# A nanobody against a bacterial methylated-DNA--protein-cysteine methyltransferase

A glutamate stands out from a largely nonpolar stretch of helix at this site on the target, a bacterial methylated-DNA--protein-cysteine methyltransferase. The binder is a nanobody. All structures and binding outcomes here are computed, not measured.

Target sequence: MNSDWLAICATVEAIPRGRVASYGQVAELAGLPGRARLVGRVLSHLPPGSEVPWQRVVNARGEISLPDDAGARQRRLLEREGVSFSASGKIDMRRFGVLA

Starting nanobody: QVQLVESGGGLVQAGGSLRLSCTASGRTDGILPMAWFRQAPGKEREFLATVVWSSGNAYYMDSVKGRFTISRDKGKNTVYLQMDSLKPEDTAVYYCTAEVSWASGETYWGQGTQVTVSS

The predicted pose of the binder on its target:
């Protein structure tokens, strides 16, 4: 595992339960500005049983980027943490984001 | 707004152990991950390990995994680096860092503590 991978995992784990951060926000705090796609790659390759709370990462619009079953699972996990979705499937980032 | 002060460096023989401490003061209520880096003369800074402040979970580079242990004591606002089985190539200035605040994205650095491992 390289340092970028570890920095991203630690940054994602720092997102509080019931809050979300965008891929870009994770990249910035991990010291990797502009590397939002790398954040997505790291989170998609987490080993089974990882404690990294990947569900807390959404796009800058507050939307789940994962398709189908993975997206539905992410939504369920976030709802269990108390995160609400609008009728259009968006999370209010002013309310649930790490900057709130 | 956060000050980090490392301590515990020194001279140690190869195979020995050393425990570094890094104490945070100031506006510490927003601390996220804390980490250790090192820099040997003429080399770039090297990330070693990080600990998530809330959970205490740690992540290590392969170069130090099994020999170094990062930990934290929230009551003392302190992160530690226990270094065992030290080698001459571990000789460096060791720096502690803290990531504070999602808004600023600022990384705070300590002044560093010298570790010298003799053969």
């Amino acid at each position: 595992m390289n340092s970028d991978w570890l920095a991203i995992c630690a940054t994602v784990e720092a997102i509080p339960r019931g809050r979300v951060a965008s891929y870009g926000q994770v990249a910035e705090l991990a010291g990797l500005p502009g590397r939002a796609r790398l954040v997505g790659r790291v989170l998609s390759h987490l080993p089974p049983g990882s404690e990294v709370p990947w569900q807390r990462v959404v796009n800058a619009r507050g939307e789940i980027s994962l398709p189908d079953d993975a997206g539905a699972r992410q939504r369920r996990l976030l709802e269990r943490e108390g995160v609400s979705f609008s009728a259009s499937g968006k999370i209010d980032m002013r309310r649930f984001g790490v900057l709130a | 707004q956060v000050q980090l002060v490392e301590s515990g460096g020194g001279l140690v023989q190869a195979g020995g152990s050393l425990r570094l401490s890094c104490t945070a003061s100031g506006r510490t209520d927003g601390i996220l991950p804390m980490a250790w880096f090192r820099q040997a003369p003429g080399k770039e800074r090297e990330f070693l390990a990080t600990v998530v402040w809330s959970s205490g979970n740690a992540y290590y580079m392969d170069s130090v995994k099994g020999r170094f242990t990062i930990s934290r004591d929230k009551g003392k606002n302190t992160v530690y680096l226990q270094m065992d089985s030290l080698k001459p190539e571990d000789t460096a200035v060791y720096y502690c860092t803290a990531e504070v605040s999602w808004a600023s994205g600022e990384t705070y650095w300590g002044q560093g503590t010298q570790v010298t491992v003799s053969s």

Numbering is sequential along each chain, with no antibody scheme. The glutamate is the target's E13, which hydrogen-bonds to S55, N57 and Y59 in the binder's CDR2. Nearby, the binder's W102 lies against a mostly hydrophobic patch. Each mutant is built from and compared with the template, meaning the best design so far.

## CDR1 and CDR2 along the E13 helix

Under L to F at position 32 and S to G at position 55, the predicted affinity moves sharply downward. In the template, L32 rests against the target's A14 and L29, and S55 hydrogen-bonds to E13. The mutant has no reliable docked position. Added bulk or the missing hydroxyl could be responsible, and this mutant cannot separate them.

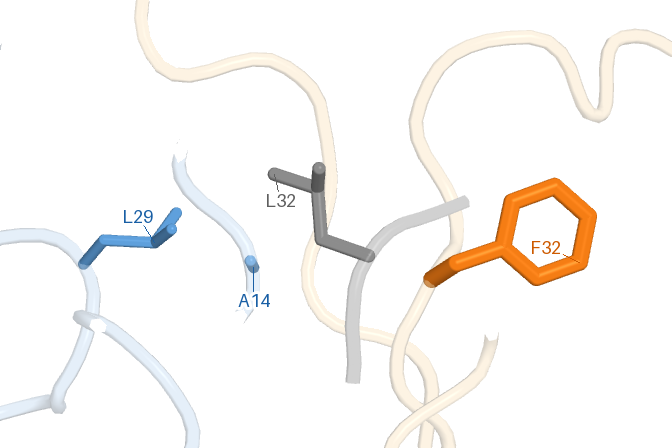
L to F at position 32 beside the target's A14 and L29, overlaid on the template's pose, with the old side chain gray, the new one orange and target residues blue. Each close-up shows one of several predicted models, with close polar atoms joined by dashes; the text counts only contacts that most of the models share.

The outcome of Y to R at position 59 is a large predicted loss of binding. Y59 covers the target's L6, C9 and A10 while hydrogen-bonding to E13, and no dependable complex is modelled with arginine. Although arginine could pair with a glutamate, it probably replaces the ring poorly on this nonpolar surface.

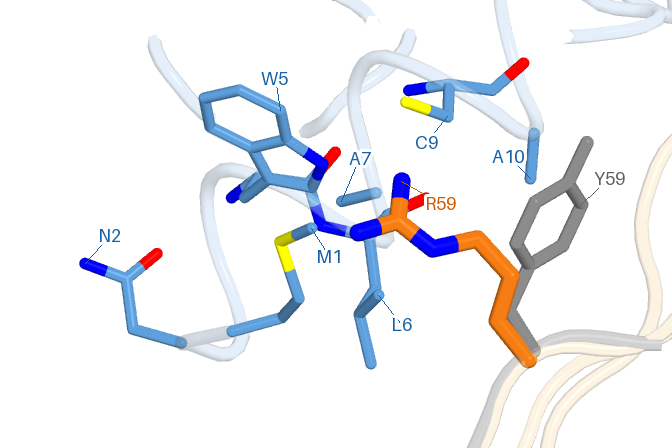
Y to R at position 59, overlaid on the template's pose, near target residues including L6, C9 and A10.

The mutant with S to Y at position 54 and Y to T at position 59 is predicted to be a far worse binder. S54 only grazes the target's E13, whereas Y59 both packs and hydrogen-bonds. The mutant's placement is uncertain. Threonine seems too short to do the tyrosine's work, but the new ring at 54 may also interfere.

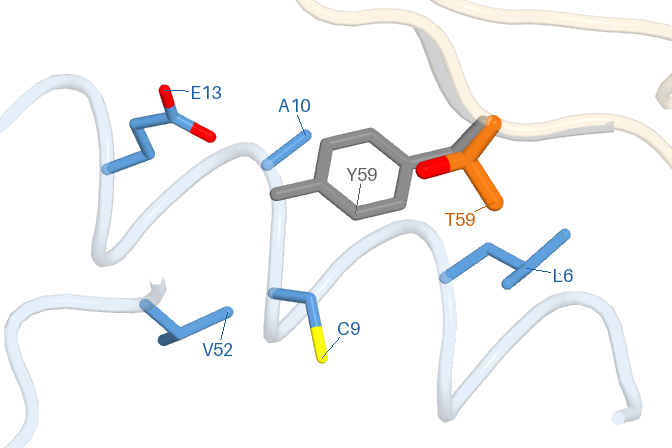
Y to T at position 59, overlaid on the template's pose, with the target's L6, C9, A10, E13 and V52.

## CDR3 beside the tryptophan

Put simply, S to D at position 104 is expected to make this binder stick much less tightly. S104 has no consistent contact with the target, yet the mutant fails to settle into a clear pose. The contacts do not explain this, though the added charge might disturb the loop.

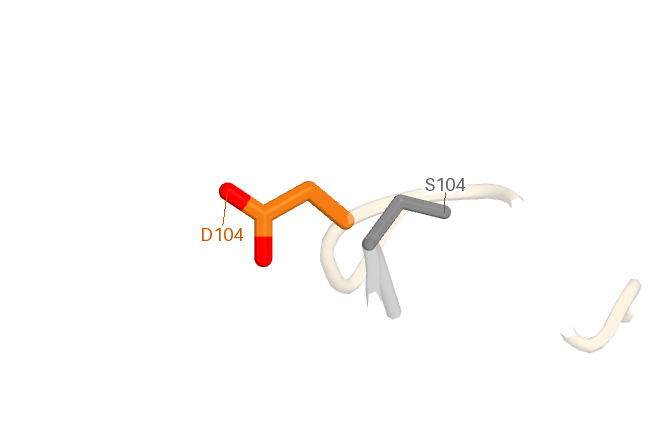
S to D at position 104, overlaid on the template's pose, with no target residue close enough to draw.

With A to L at position 103, the modelled grip on the target loosens greatly. A103 just brushes the target's L99. A leucine could in principle extend that hydrophobic contact, but no convincing complex emerges. One possibility is that there is little room next to the binder's W102.

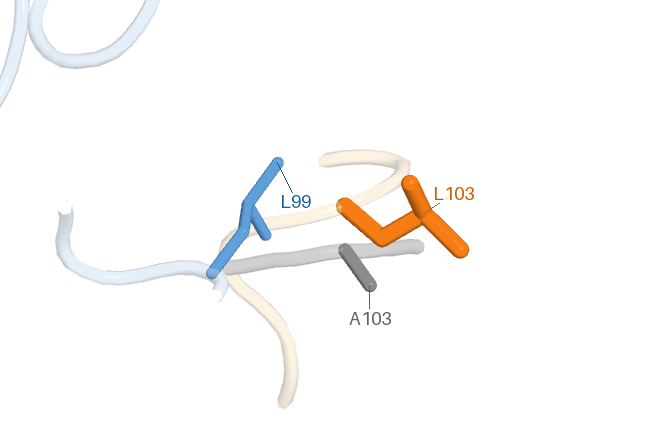
A to L at position 103, with the target's L99.

## CDR2 and CDR1 around E13 and A14

Following V to R at position 52 and Y to W at position 59, the complex is predicted to be far less stable. The binder's V52 fits against the target's A10, E13 and A14, and the mutant has no well-defined pose. Arginine may be too long for that spot, and tryptophan lacks the hydroxyl that Y59 offers E13. Either could account for the loss.

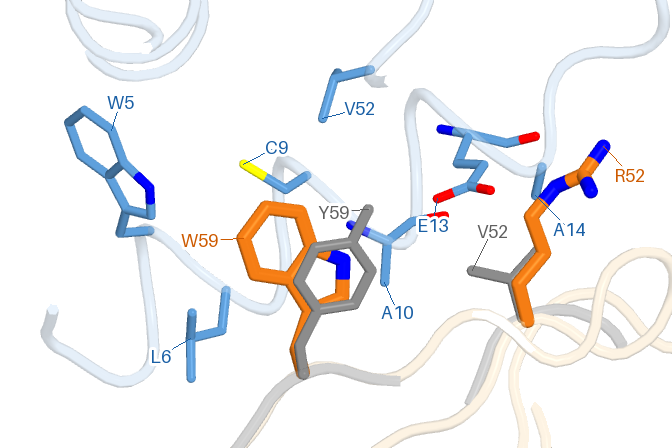
V to R at position 52 and Y to W at position 59, overlaid on the template's pose, near target residues including L6, A10, E13 and A14.

Under S to P at position 54, the computed affinity falls steeply. The serine's contact with the target's E13 is marginal, but the proline mutant cannot be docked with confidence. Proline restricts the backbone and removes its amide hydrogen, so it may reshape the loop that presents S55 and N57.

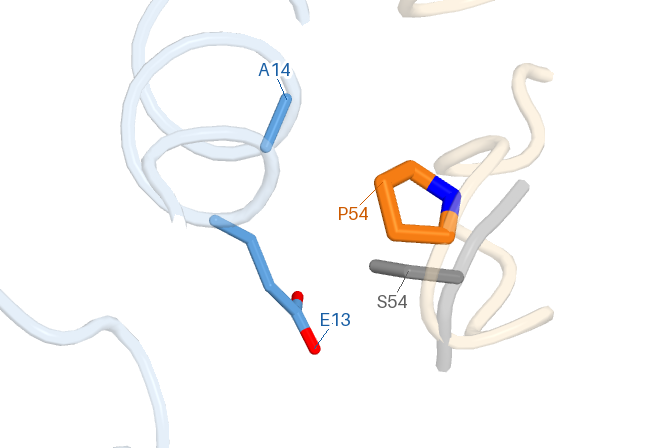
S to P at position 54, with the target's E13 and A14.

The outcome of L to W at position 32 and T to A at position 50 is a large drop in predicted binding. L32 sits against the target's A14 and L29, while T50 lightly touches L6 and A10. The mutant lacks a reliable pose. The indole may be too large, although the smaller residue at 50 cannot be cleared.

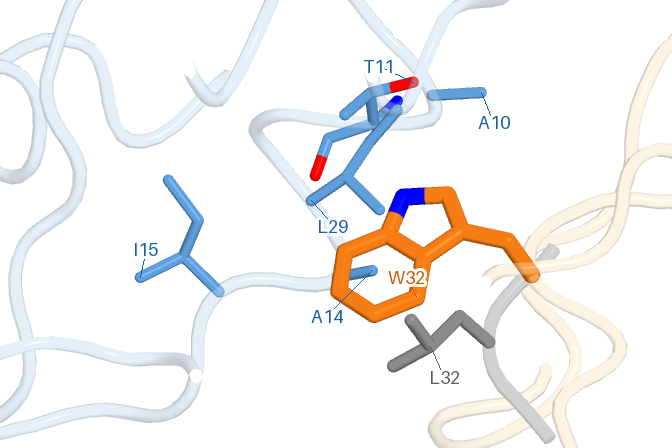
L to W at position 32, with the target's A10, T11, A14, I15 and L29.

On its own, L to F at position 32 gives what is predicted to be a much worse binder. The leucine's packing on the target's A14 and L29 gives way to an uncertain placement. This change is therefore enough to sink the first mutant. Both aromatics tried here suggest that the space suits a branched aliphatic group better than a rigid ring.

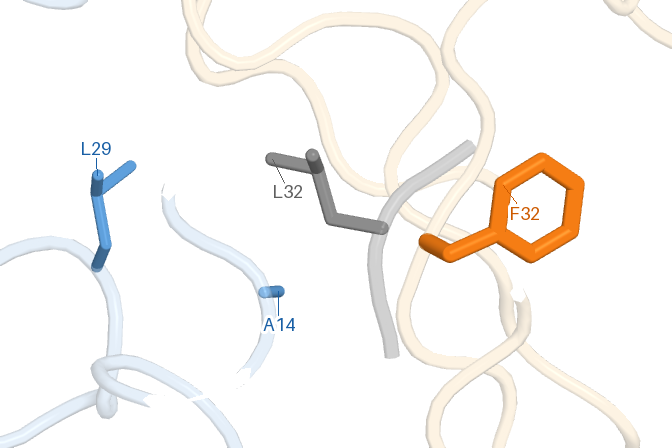
L to F at position 32, with the target's A14 and L29.

In short, S to T at position 55 with N to K at position 57 is expected to make the binder stick far less tightly. Both original residues hydrogen-bond to the target's E13, and N57 also packs against it. No trustworthy pose is found. Threonine keeps a hydroxyl and lysine offers a complementary charge, but together they may miss the geometry E13 needs.

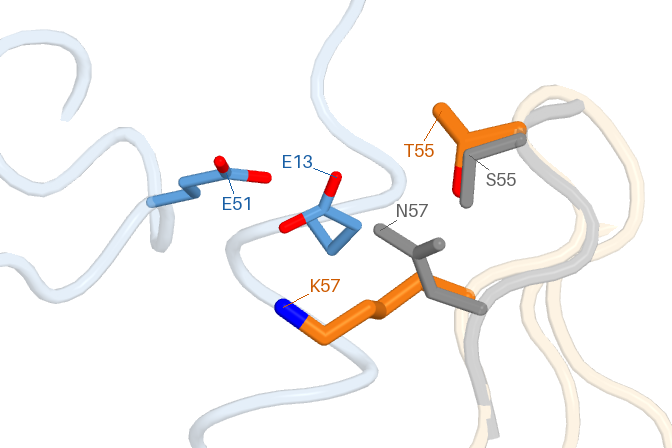
S to T at position 55 and N to K at position 57, with the target's E13 and E51.

With S to G at position 54, the predicted grip loosens greatly. S54 hardly meets the target's E13, yet this mutant also lacks a clear pose. Since flexible glycine and rigid proline both fare badly, serine may help hold the loop's shape. The starting pose may also simply be easy to upset. The template is still the starting nanobody.

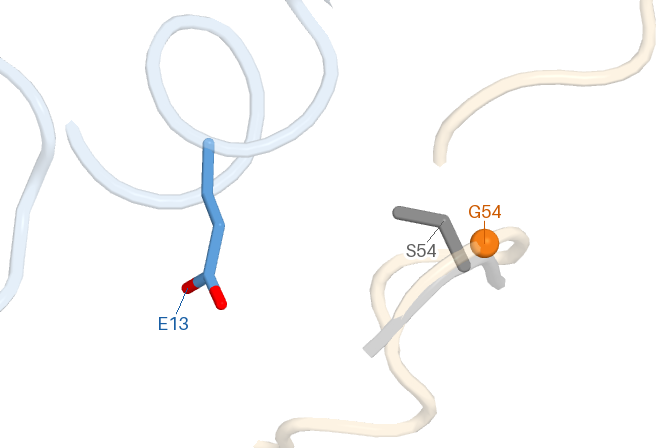
S to G at position 54, with the target's E13.

## The E28 and L29 edge, and E13 across the site

Following E to D at position 99 and G to T at position 105, the modelled complex is more stable. D99 packs against the target's L29, as E99 did. G105 scarcely reached L29, whereas T105 lies against both E28 and L29, and the binder's P33 gains contact with A14. The threonine's added surface is a plausible cause, but neither change is tested alone. This mutant becomes the template.

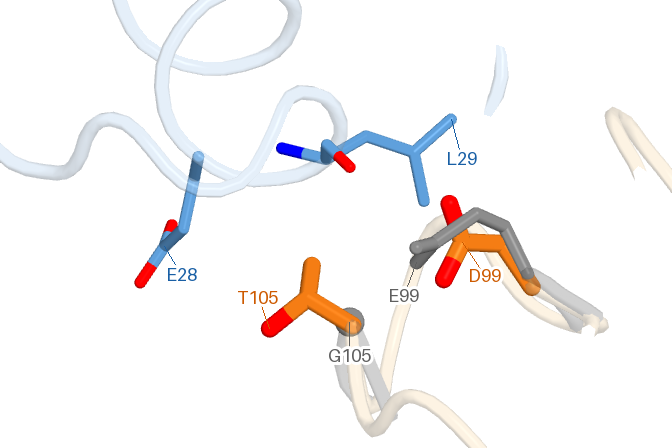
E to D at position 99 and G to T at position 105, with the target's E28 and L29.

Under S to T at position 55, the predicted affinity moves upward. Threonine keeps the hydrogen bond to the target's E13 and also packs against that residue, probably through its extra methyl group. This casts suspicion on the lysine at 57 in the earlier double mutant, although the template then was different. T55 is carried forward.

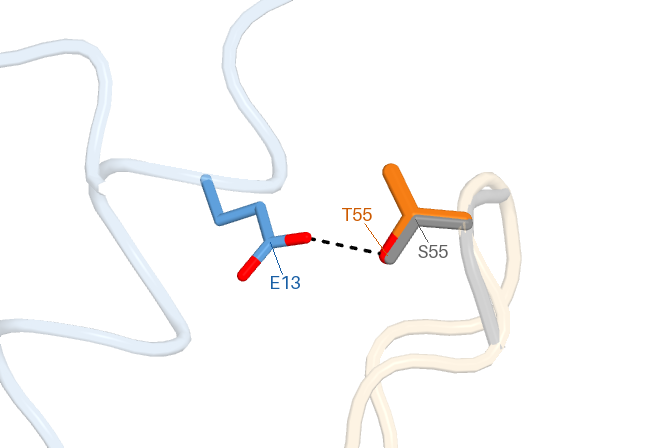
S to T at position 55, with the target's E13.

The outcome of D to K at position 99 is a predicted gain in binding. Lysine retains the packing against the target's L29 and adds a hydrogen bond to its backbone. The binder's N57 loses a hydrogen bond that it makes to the target's E51 in the template. A backbone carbonyl needs a donor, which lysine supplies and neither acidic residue normally can, and that probably explains the gain. K99 joins the template.

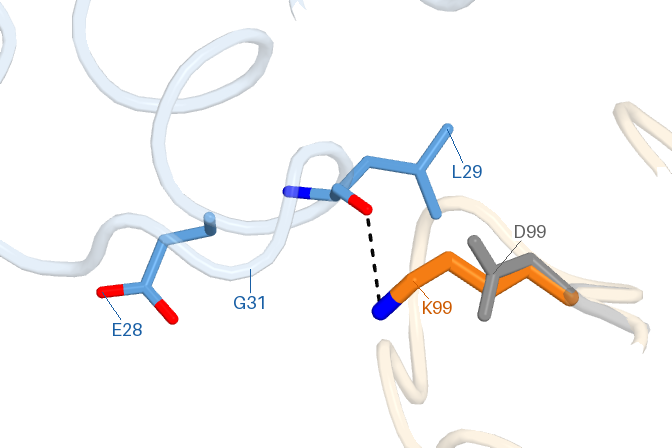
D to K at position 99, with the target's E28, L29 and G31.

## The hydrophobic surface around T11

The mutant with W to Q at position 102 is predicted to be a far worse binder. In the template, W102 spans the target's T11, I15, A21, Q25, L29 and V98, whereas glutamine only skims L99. The binder's K99 also loses its bond to the L29 backbone, and T105 leaves E28. The indole thus appears to anchor CDR3 as well as cover nonpolar surface. The template keeps W102.

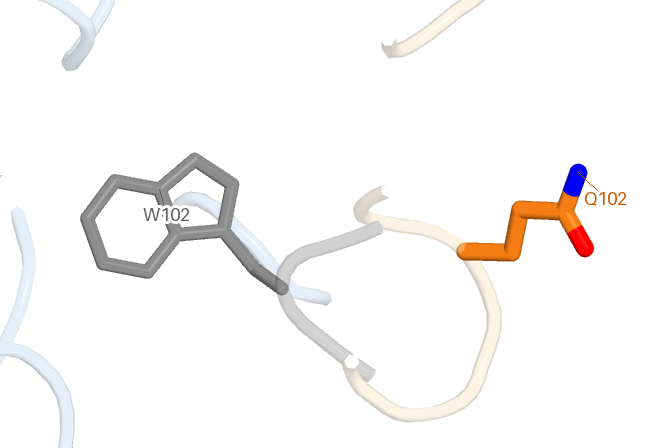
W to Q at position 102, with the old binder overlaid on the new pose and no target residue close enough to draw.

Put simply, P to I at position 33 is expected to make this binder stick more tightly. In the current template P33 has no lasting contact, while isoleucine reaches the target's A10, T11 and A14. The binder's W102 gains contact with A14 as L32 gives it up. The branched side chain probably fills space over these small residues, and the change is kept.

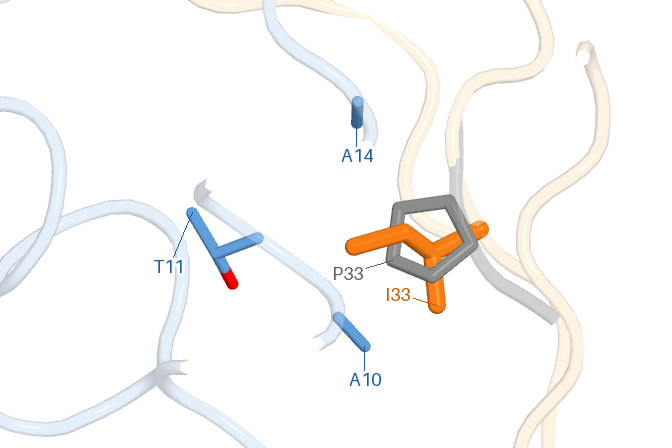
P to I at position 33, with the target's A10, T11 and A14.

## The assembled interface

This last mutant is the best design overall, with a confidently modelled interface and far better predicted binding than the start. It carries P to I at position 33, S to T at position 55, E to K at position 99 and G to T at position 105.

Final nanobody: QVQLVESGGGLVQAGGSLRLSCTASGRTDGILIMAWFRQAPGKEREFLATVVWSTGNAYYMDSVKGRFTISRDKGKNTVYLQMDSLKPEDTAVYYCTAKVSWASTETYWGQGTQVTVSS

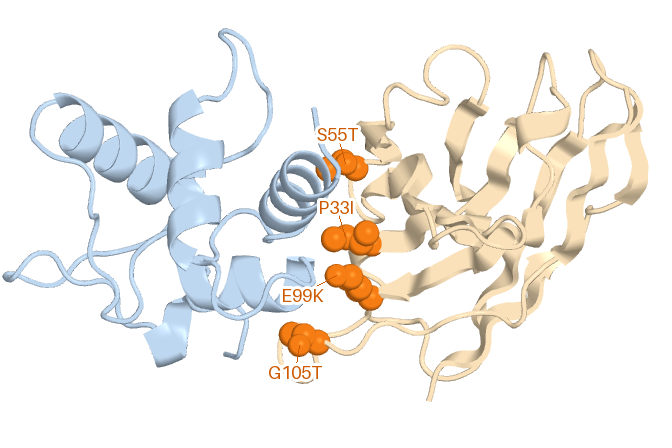
The whole final complex, with the target pale blue, the binder pale orange and the side chains that differ from the start as orange spheres.

## What the target wants

Around the target's E13, the predictions favor neutral hydrogen-bond donors that also pack: the binder's T55, N57 and Y59, with the tyrosine ring covering L6, C9 and A10. They favor aliphatic side chains alongside, with I33 and V52 over the target's A10 and A14, and L32 against L29. Framework residues F47 and M61 cover the target's S3 and L6 but are untested.

In CDR3, the predictions favor the large aromatic W102 on the patch around the target's I15 and V98, and a long donor, K99, that reaches the L29 backbone. T105 adds packing at the target's E28 and L29, though its separate contribution is unknown.

The predictions disfavor aromatics at binder position 32, glutamine at 102 and replacement of Y59. Placing a positive charge near E13 brings no predicted benefit in any mutant that does so. Light contact is no guarantee of freedom either: every change tried at the binder's S54, A103 and S104, all on the starting design, is predicted to weaken binding sharply.